The target was a NIPSNAP domain-containing protein from Micrococcales.

Target sequence: MIVEMTRFRVRPGAEERAAEWMNFLRSNPEAFRETLEPEQMYVETIFSEVLDSVMYLYWYSVQGEGRRSVLESEHWLDAKHLEFWRECIDPEFPPQELTPQVHMAPERVEAAMRPRG

Starting nanobody, numbered sequentially along the chain: QVQLVESGGGLVQAGGSLRLSCAASGFTEGLYYMAWFRRAPGKEREFVAAIKWSSGRTFYTDSVKGRFTISRDHAKNTVSLQMNSLRPEDTAVYYCAASRTPFKRFTEEYFDYWGQGTRVTVSA

This is the structural model for those sequences.
Amino acid sequence: MIVEMTRFRVRPGAEERAAEWMNFLRSNPEAFRETLEPEQMYVETIFSEVLDSVMYLYWYSVQGEGRRSVLESEHWLDAKHLEFWRECIDPEFPPQELTPQVHMAPERVEAAMRPRG
Amino acid sequence: QVQLVESGGGLVQAGGSLRLSCAASGFTEGLYYMAWFRRAPGKEREFVAAIKWSSGRTFYTDSVKGRFTISRDHAKNTVSLQMNSLRPEDTAVYYCAASRTPFKRFTEEYFDYWGQGTRVTVSA
Repeated sequence: MIVEMTRFRVRPGAEERAAEWMNFLRSNPEAFRETLEPEQMYVETIFSEVLDSVMYLYWYSVQGEGRRSVLESEHWLDAKHLEFWRECIDPEFPPQELTPQVHMAPERVEAAMRPRG
Repeated sequence: QVQLVESGGGLVQAGGSLRLSCAASGFTEGLYYMAWFRRAPGKEREFVAAIKWSSGRTFYTDSVKGRFTISRDHAKNTVSLQMNSLRPEDTAVYYCAASRTPFKRFTEEYFDYWGQGTRVTVSA
């Protein structure tokens, strides 16, 4: 099980568009869910904060460690997601990966995060 | 701007091996994935392998899994593709690509930077 968190900076002036992006994802939960299972993406959570007048988005994920199938077909939501990414994320700010220290879940939850084949 | 330069292509007999290399230069901070794609004659460019730059985590298309190995060298800003047990079907121009997006979608539109390609020919 792989736990990751990466911080991305929102372009100055793109804060409203980033809010539209988050609303888009919240408004399409079934489509969003469809993009997760083929990748063994068990959890994906996006956090935001405004720190010193700068907006940041944090991508938190829990992923399987097993054999990975490559997703070669494009889902319509992923195409829209990439469009928002290009509009909102500051390319001049390198992504900042946080180091996981502790991650814990009950055994029954961890068992559900195992590949079923 | 990021520039990608491939090397290591050539002619090899089926069952043989080749090692491709890709050097990245320019503003390389924040690269998330580096990858190899290939284009066989008469076909569209397809994903071969990728590596997450920071962690070294690897991804492969099913047809090369177990035969190809992607690796990275942080000190040299290079990514390599070791190709073993080559088949005539592996004949293609191989392209190095790089992405700044975290999306694990390995189709062309998710990659921002591309090399010019290096030709690999596998004879029967």

All structures and effects described here came from computation, not from experiment.

The first variant, G30→R/R100→K, changed a CDR1 glycine that grazed target P94 and P95 and a CDR3 arginine that grazed target W85. It was expected to be a weaker binder than the start, which remained the current lead. R30 made no better contact, K100 had no steady partner, and binder E29 came away from target P94.

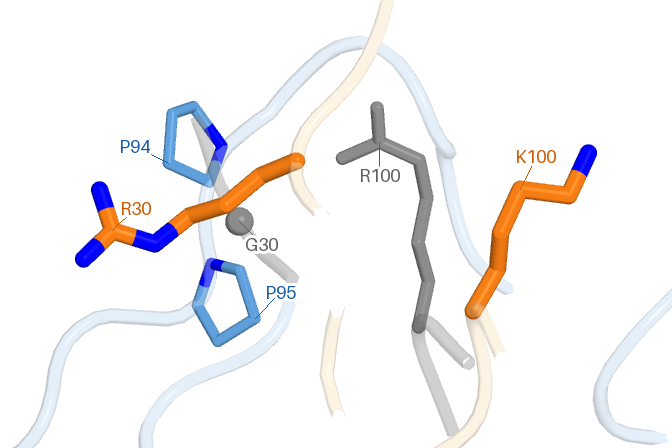
G30→R/R100→K, with old side chains in gray, new ones in orange and target P94 and P95 in blue. In every panel, a dashed line is a polar contact in that particular model; some don't hold up in repeat predictions, and the text doesn't count them.

G30→W/F106→V/D112→E changed the same glycine and two CDR3 residues: F106, which rested on target V70, and D112, which only brushed target R86. The prediction was a weaker binder. W30 lay against target P91, P94 and P95, but V106 hardly reached the target, and binder F47 and F103 lost packing. Those hydrophobic losses may have outweighed the gains.

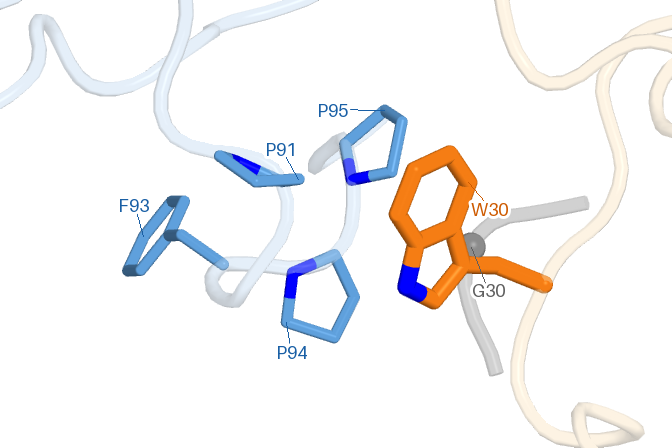
G30→W with target P91, F93, P94 and P95.

R100→L/K104→R/Y110→F lay entirely in CDR3. R100 had grazed target W85, K104 had hydrogen-bonded to target Q63 and the E39 backbone, and Y110 had touched target L82 and bonded to the D78 backbone. This variant was expected to be a stronger binder and became the current lead. L100 stayed peripheral, R104 kept both bonds and packed against Q63, and F110 rested on D78 and L82 without needing a hydroxyl. Closer packing may have helped, though no single edit could be credited.

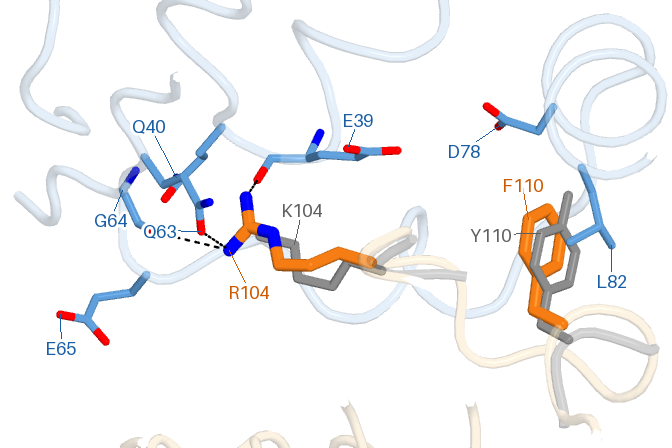
K104→R/Y110→F with target E39, Q63, D78 and L82.

In S54→N/D112→W, the CDR2 serine had hydrogen-bonded to target E97, while D112 now formed a salt bridge with target R86. A weaker binder than the current lead was expected. N54 kept the hydrogen bond and W112 leaned on target W85 and R86, but that packing probably did not repay the lost charge pair.

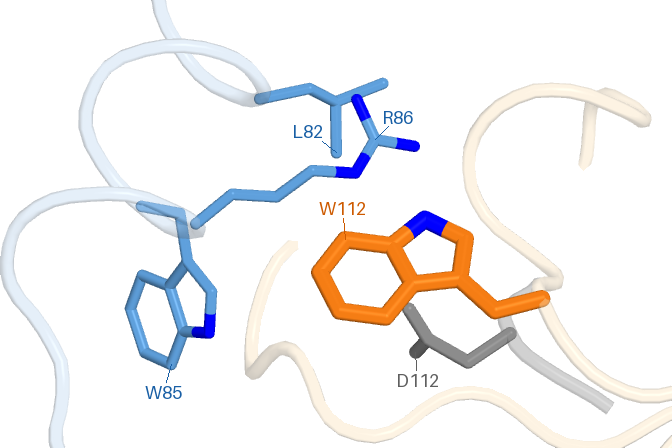
D112→W with target L82, W85 and R86.

Y32→S/T101→N replaced a CDR1 tyrosine lying on target F8 and P95 and a CDR3 threonine touching target W85. The pair was predicted to make a weaker binder. N101 still reached W85, whereas S32 held no steady contact, and the bridge from binder D112 to target R86 disappeared. Removing a ring from a nonpolar patch was a plausible cost.

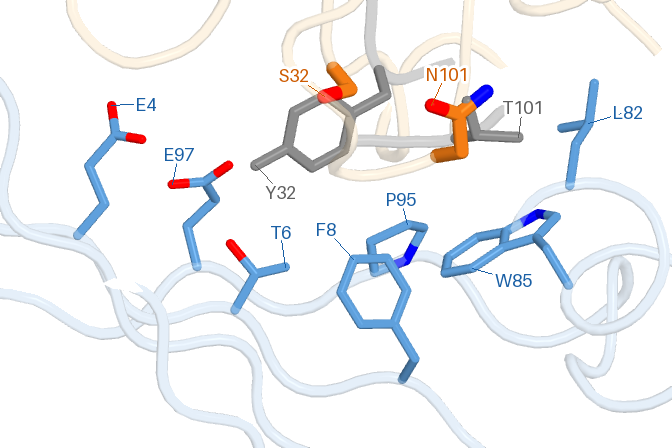
Y32→S/T101→N with target F8, W85 and P95.

K52→G/E109→D altered two charged residues. K52 in CDR2 had formed salt bridges with target E4 and E97, and E109 in CDR3 had touched target L82 and bonded through its backbone to R86, close to the like-charged E74. The result was expected to be a weaker binder. G52 lost both bridges, D109 stayed near E74 while leaving L82, and framework contacts with target E72 vanished.

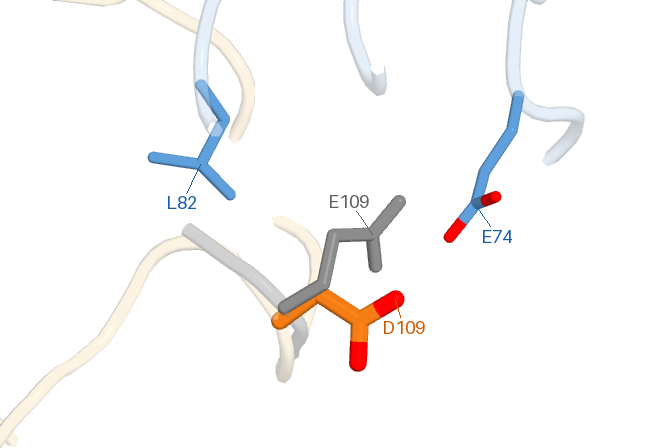
E109→D with target E74 and L82.

K52→T changed only the lysine that bridged target E4 and E97. Predicted binding was about the same, and the current lead stayed. T52 found no steady partner, so the bridges appeared dispensable. The previous result may therefore have come from the flexibility of glycine or from E109→D.

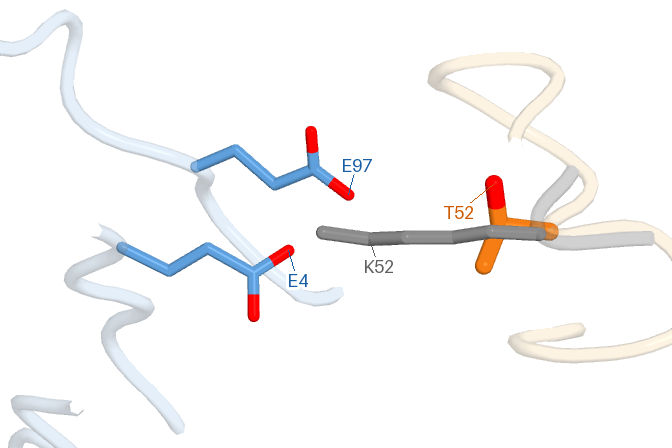
K52→T with target E4 and E97.

R104→M/D112→P replaced the arginine bonded to target E39 and Q63 and the aspartate paired with target R86. This variant was expected to be a weaker binder. M104 settled against target M41, Q63 and L71 without hydrogen bonds, and P112 made no lasting contact. The polar losses at either position could have been responsible.

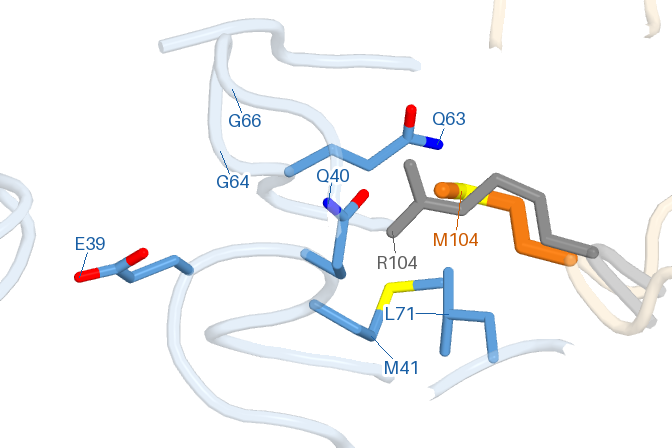
R104→M with target E39, M41, Q63 and L71.

E29→L/R104→T changed that arginine again, along with a CDR1 glutamate resting on target P94. The expectation was a weaker binder. L29 shifted to target P91, and T104 hydrogen-bonded to target E39 but no longer reached Q63. Threonine was probably too short to span both partners, although its effect was not isolated.

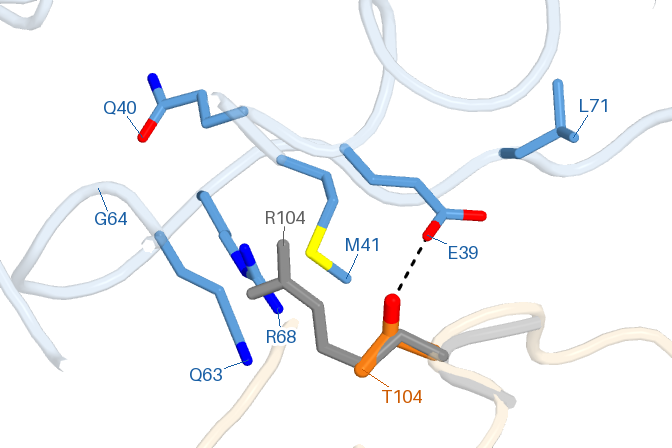
R104→T with target E39, Q40, M41 and Q63.

T101→F/R104→Y/R105→L edited the threonine on target W85, the arginine between target E39 and Q63, and R105, which formed salt bridges with target E39 and D78 and a hydrogen bond with S73. A far weaker binder was expected. The nanobody could not be placed reliably on the target, so no new contacts could be read. Stripping two positive charges from a loop facing acidic residues, while adding bulky rings, was a likely cause.

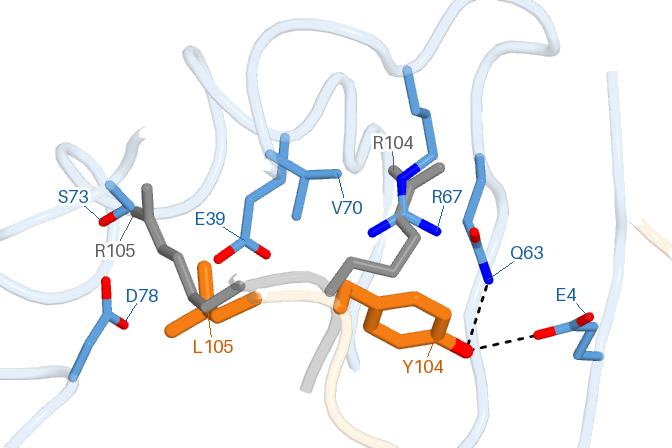
R104→Y/R105→L with target E39, Q63, S73 and D78.

D112→K reversed the charge of the residue paired with target R86. On its own, this edit gave a weaker predicted binder. K112 made no steady contact, as would be expected of a lysine facing an arginine. This supported the idea that losing the salt bridge had also hurt the tryptophan and proline variants.

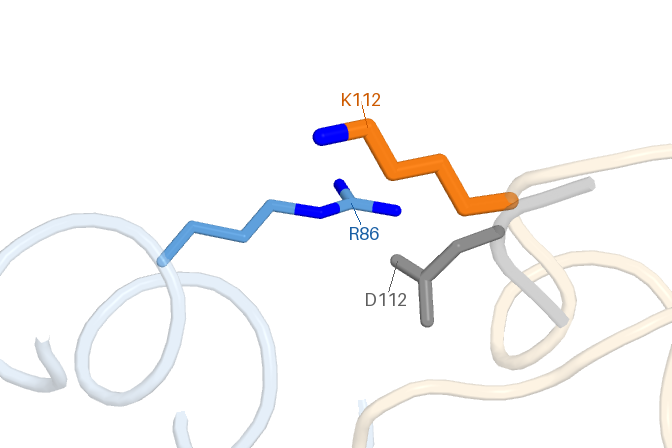
D112→K with target R86.

In T101→N/R105→E/F111→V, T101 had touched target W85, R105 had bridged target E39 and D78, and F111 had skimmed target R86. The combination was expected to be a weaker binder. N101 touched target L82 and W85, and V111 remained marginal. E105 placed a negative charge beside E39 and D78, making repulsion the likeliest explanation.

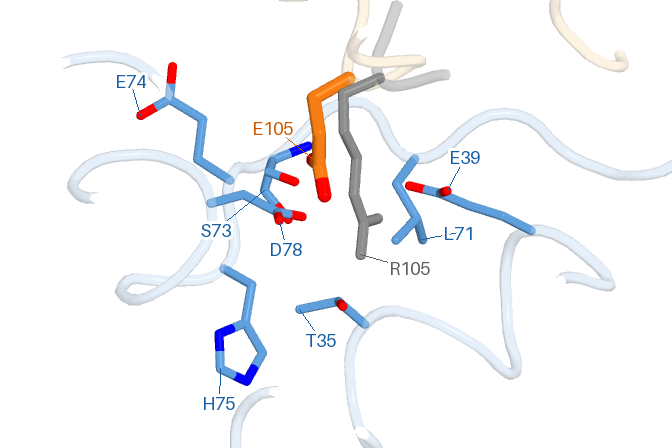
R105→E with target T35, E39, S73 and D78.

F27→M replaced a CDR1 ring that lay against target E92 and P94. Expected binding was essentially unchanged, and the edit was not kept. M27 had no steady contact, which suggested that this packing mattered little and that its loss in several earlier variants did not explain their outcomes.

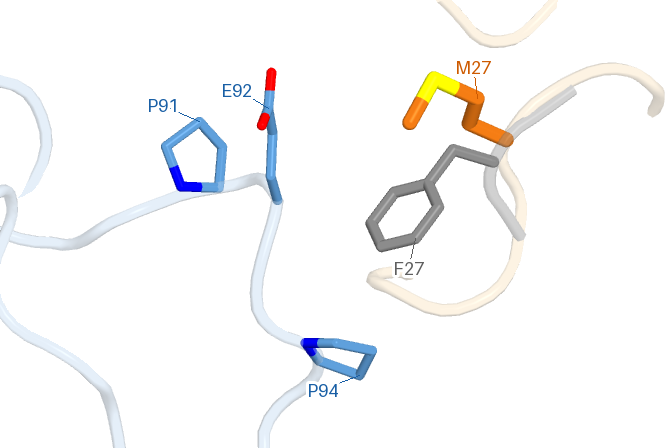
F27→M with target P91, E92 and P94.

T101→S/E109→S shortened the threonine on target W85 and the glutamate beside target E74 and L82. Expected to be a stronger binder, this variant became the current lead. S101 still touched W85, and S109 hydrogen-bonded to E74 while keeping its backbone bond to target R86. Binder T107 and F110 also gained contacts with E74. Relief of a repulsion that aspartate had preserved was the likely reason, though the two edits were not separated.

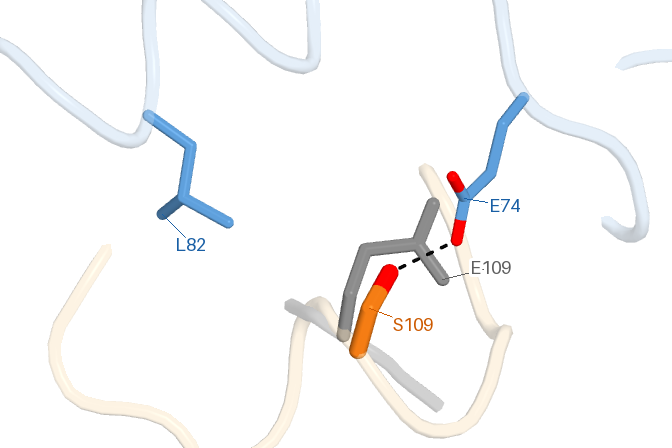
E109→S with target E74 and L82.

P102→I changed a CDR3 proline seated on target F8 and W85. The variant was expected to be a stronger binder and was carried forward. I102 kept both contacts and added target W59, so the larger branched side chain probably filled this aromatic patch more completely.

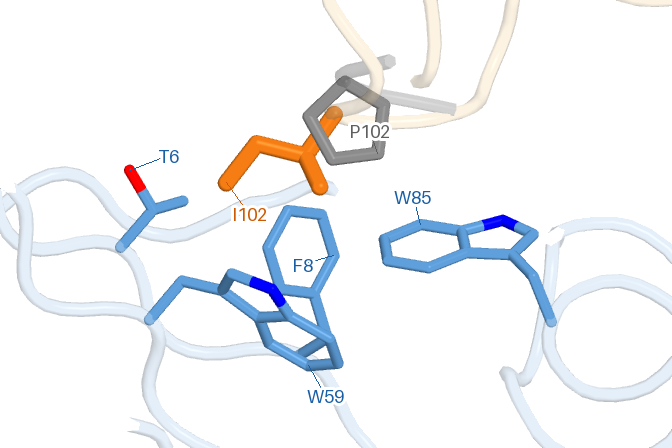
P102→I with target T6, F8, W59 and W85.

The best design overall carried R100→L/T101→S/P102→I/K104→R/E109→S/Y110→F. It was expected to be a far stronger binder than the start, and its interface was modelled with confidence.

Final sequence: QVQLVESGGGLVQAGGSLRLSCAASGFTEGLYYMAWFRRAPGKEREFVAAIKWSSGRTFYTDSVKGRFTISRDHAKNTVSLQMNSLRPEDTAVYYCAASLSIFRRFTESFFDYWGQGTRVTVSA

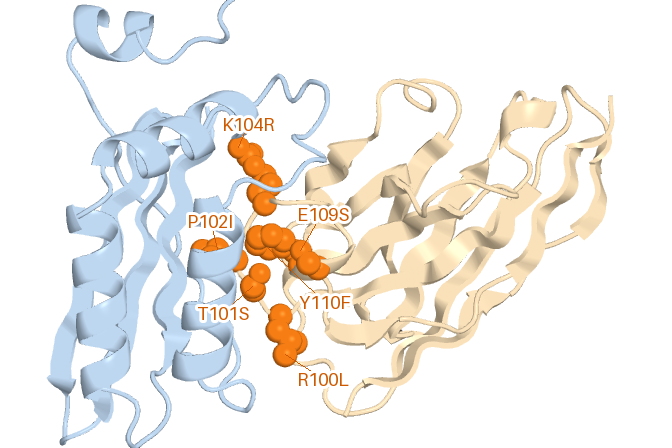
The final complex, with the target in pale blue, the binder in pale orange and side chains that differ from the start as orange spheres.

Against this target, the predictions favored an interface carried mainly by CDR3. Hydrophobic side chains suited binder positions 102, 103 and 110, covering target F8, W59, L82 and W85, and a ring at binder position 32 probably helped. Arginine suited binder position 104, spanning target E39 and Q63, and position 105, pairing with target E39 and D78. A small, neutral hydrogen-bonding residue was favored at binder position 109, beside target E74, and aspartate at 112, opposite target R86. The contacts of binder F27 and K52 appeared dispensable. The predictions argued against placing like charges opposite target E39, E74, D78 or R86, and against variants that traded the arginines at 104 and 105 for short or hydrophobic side chains.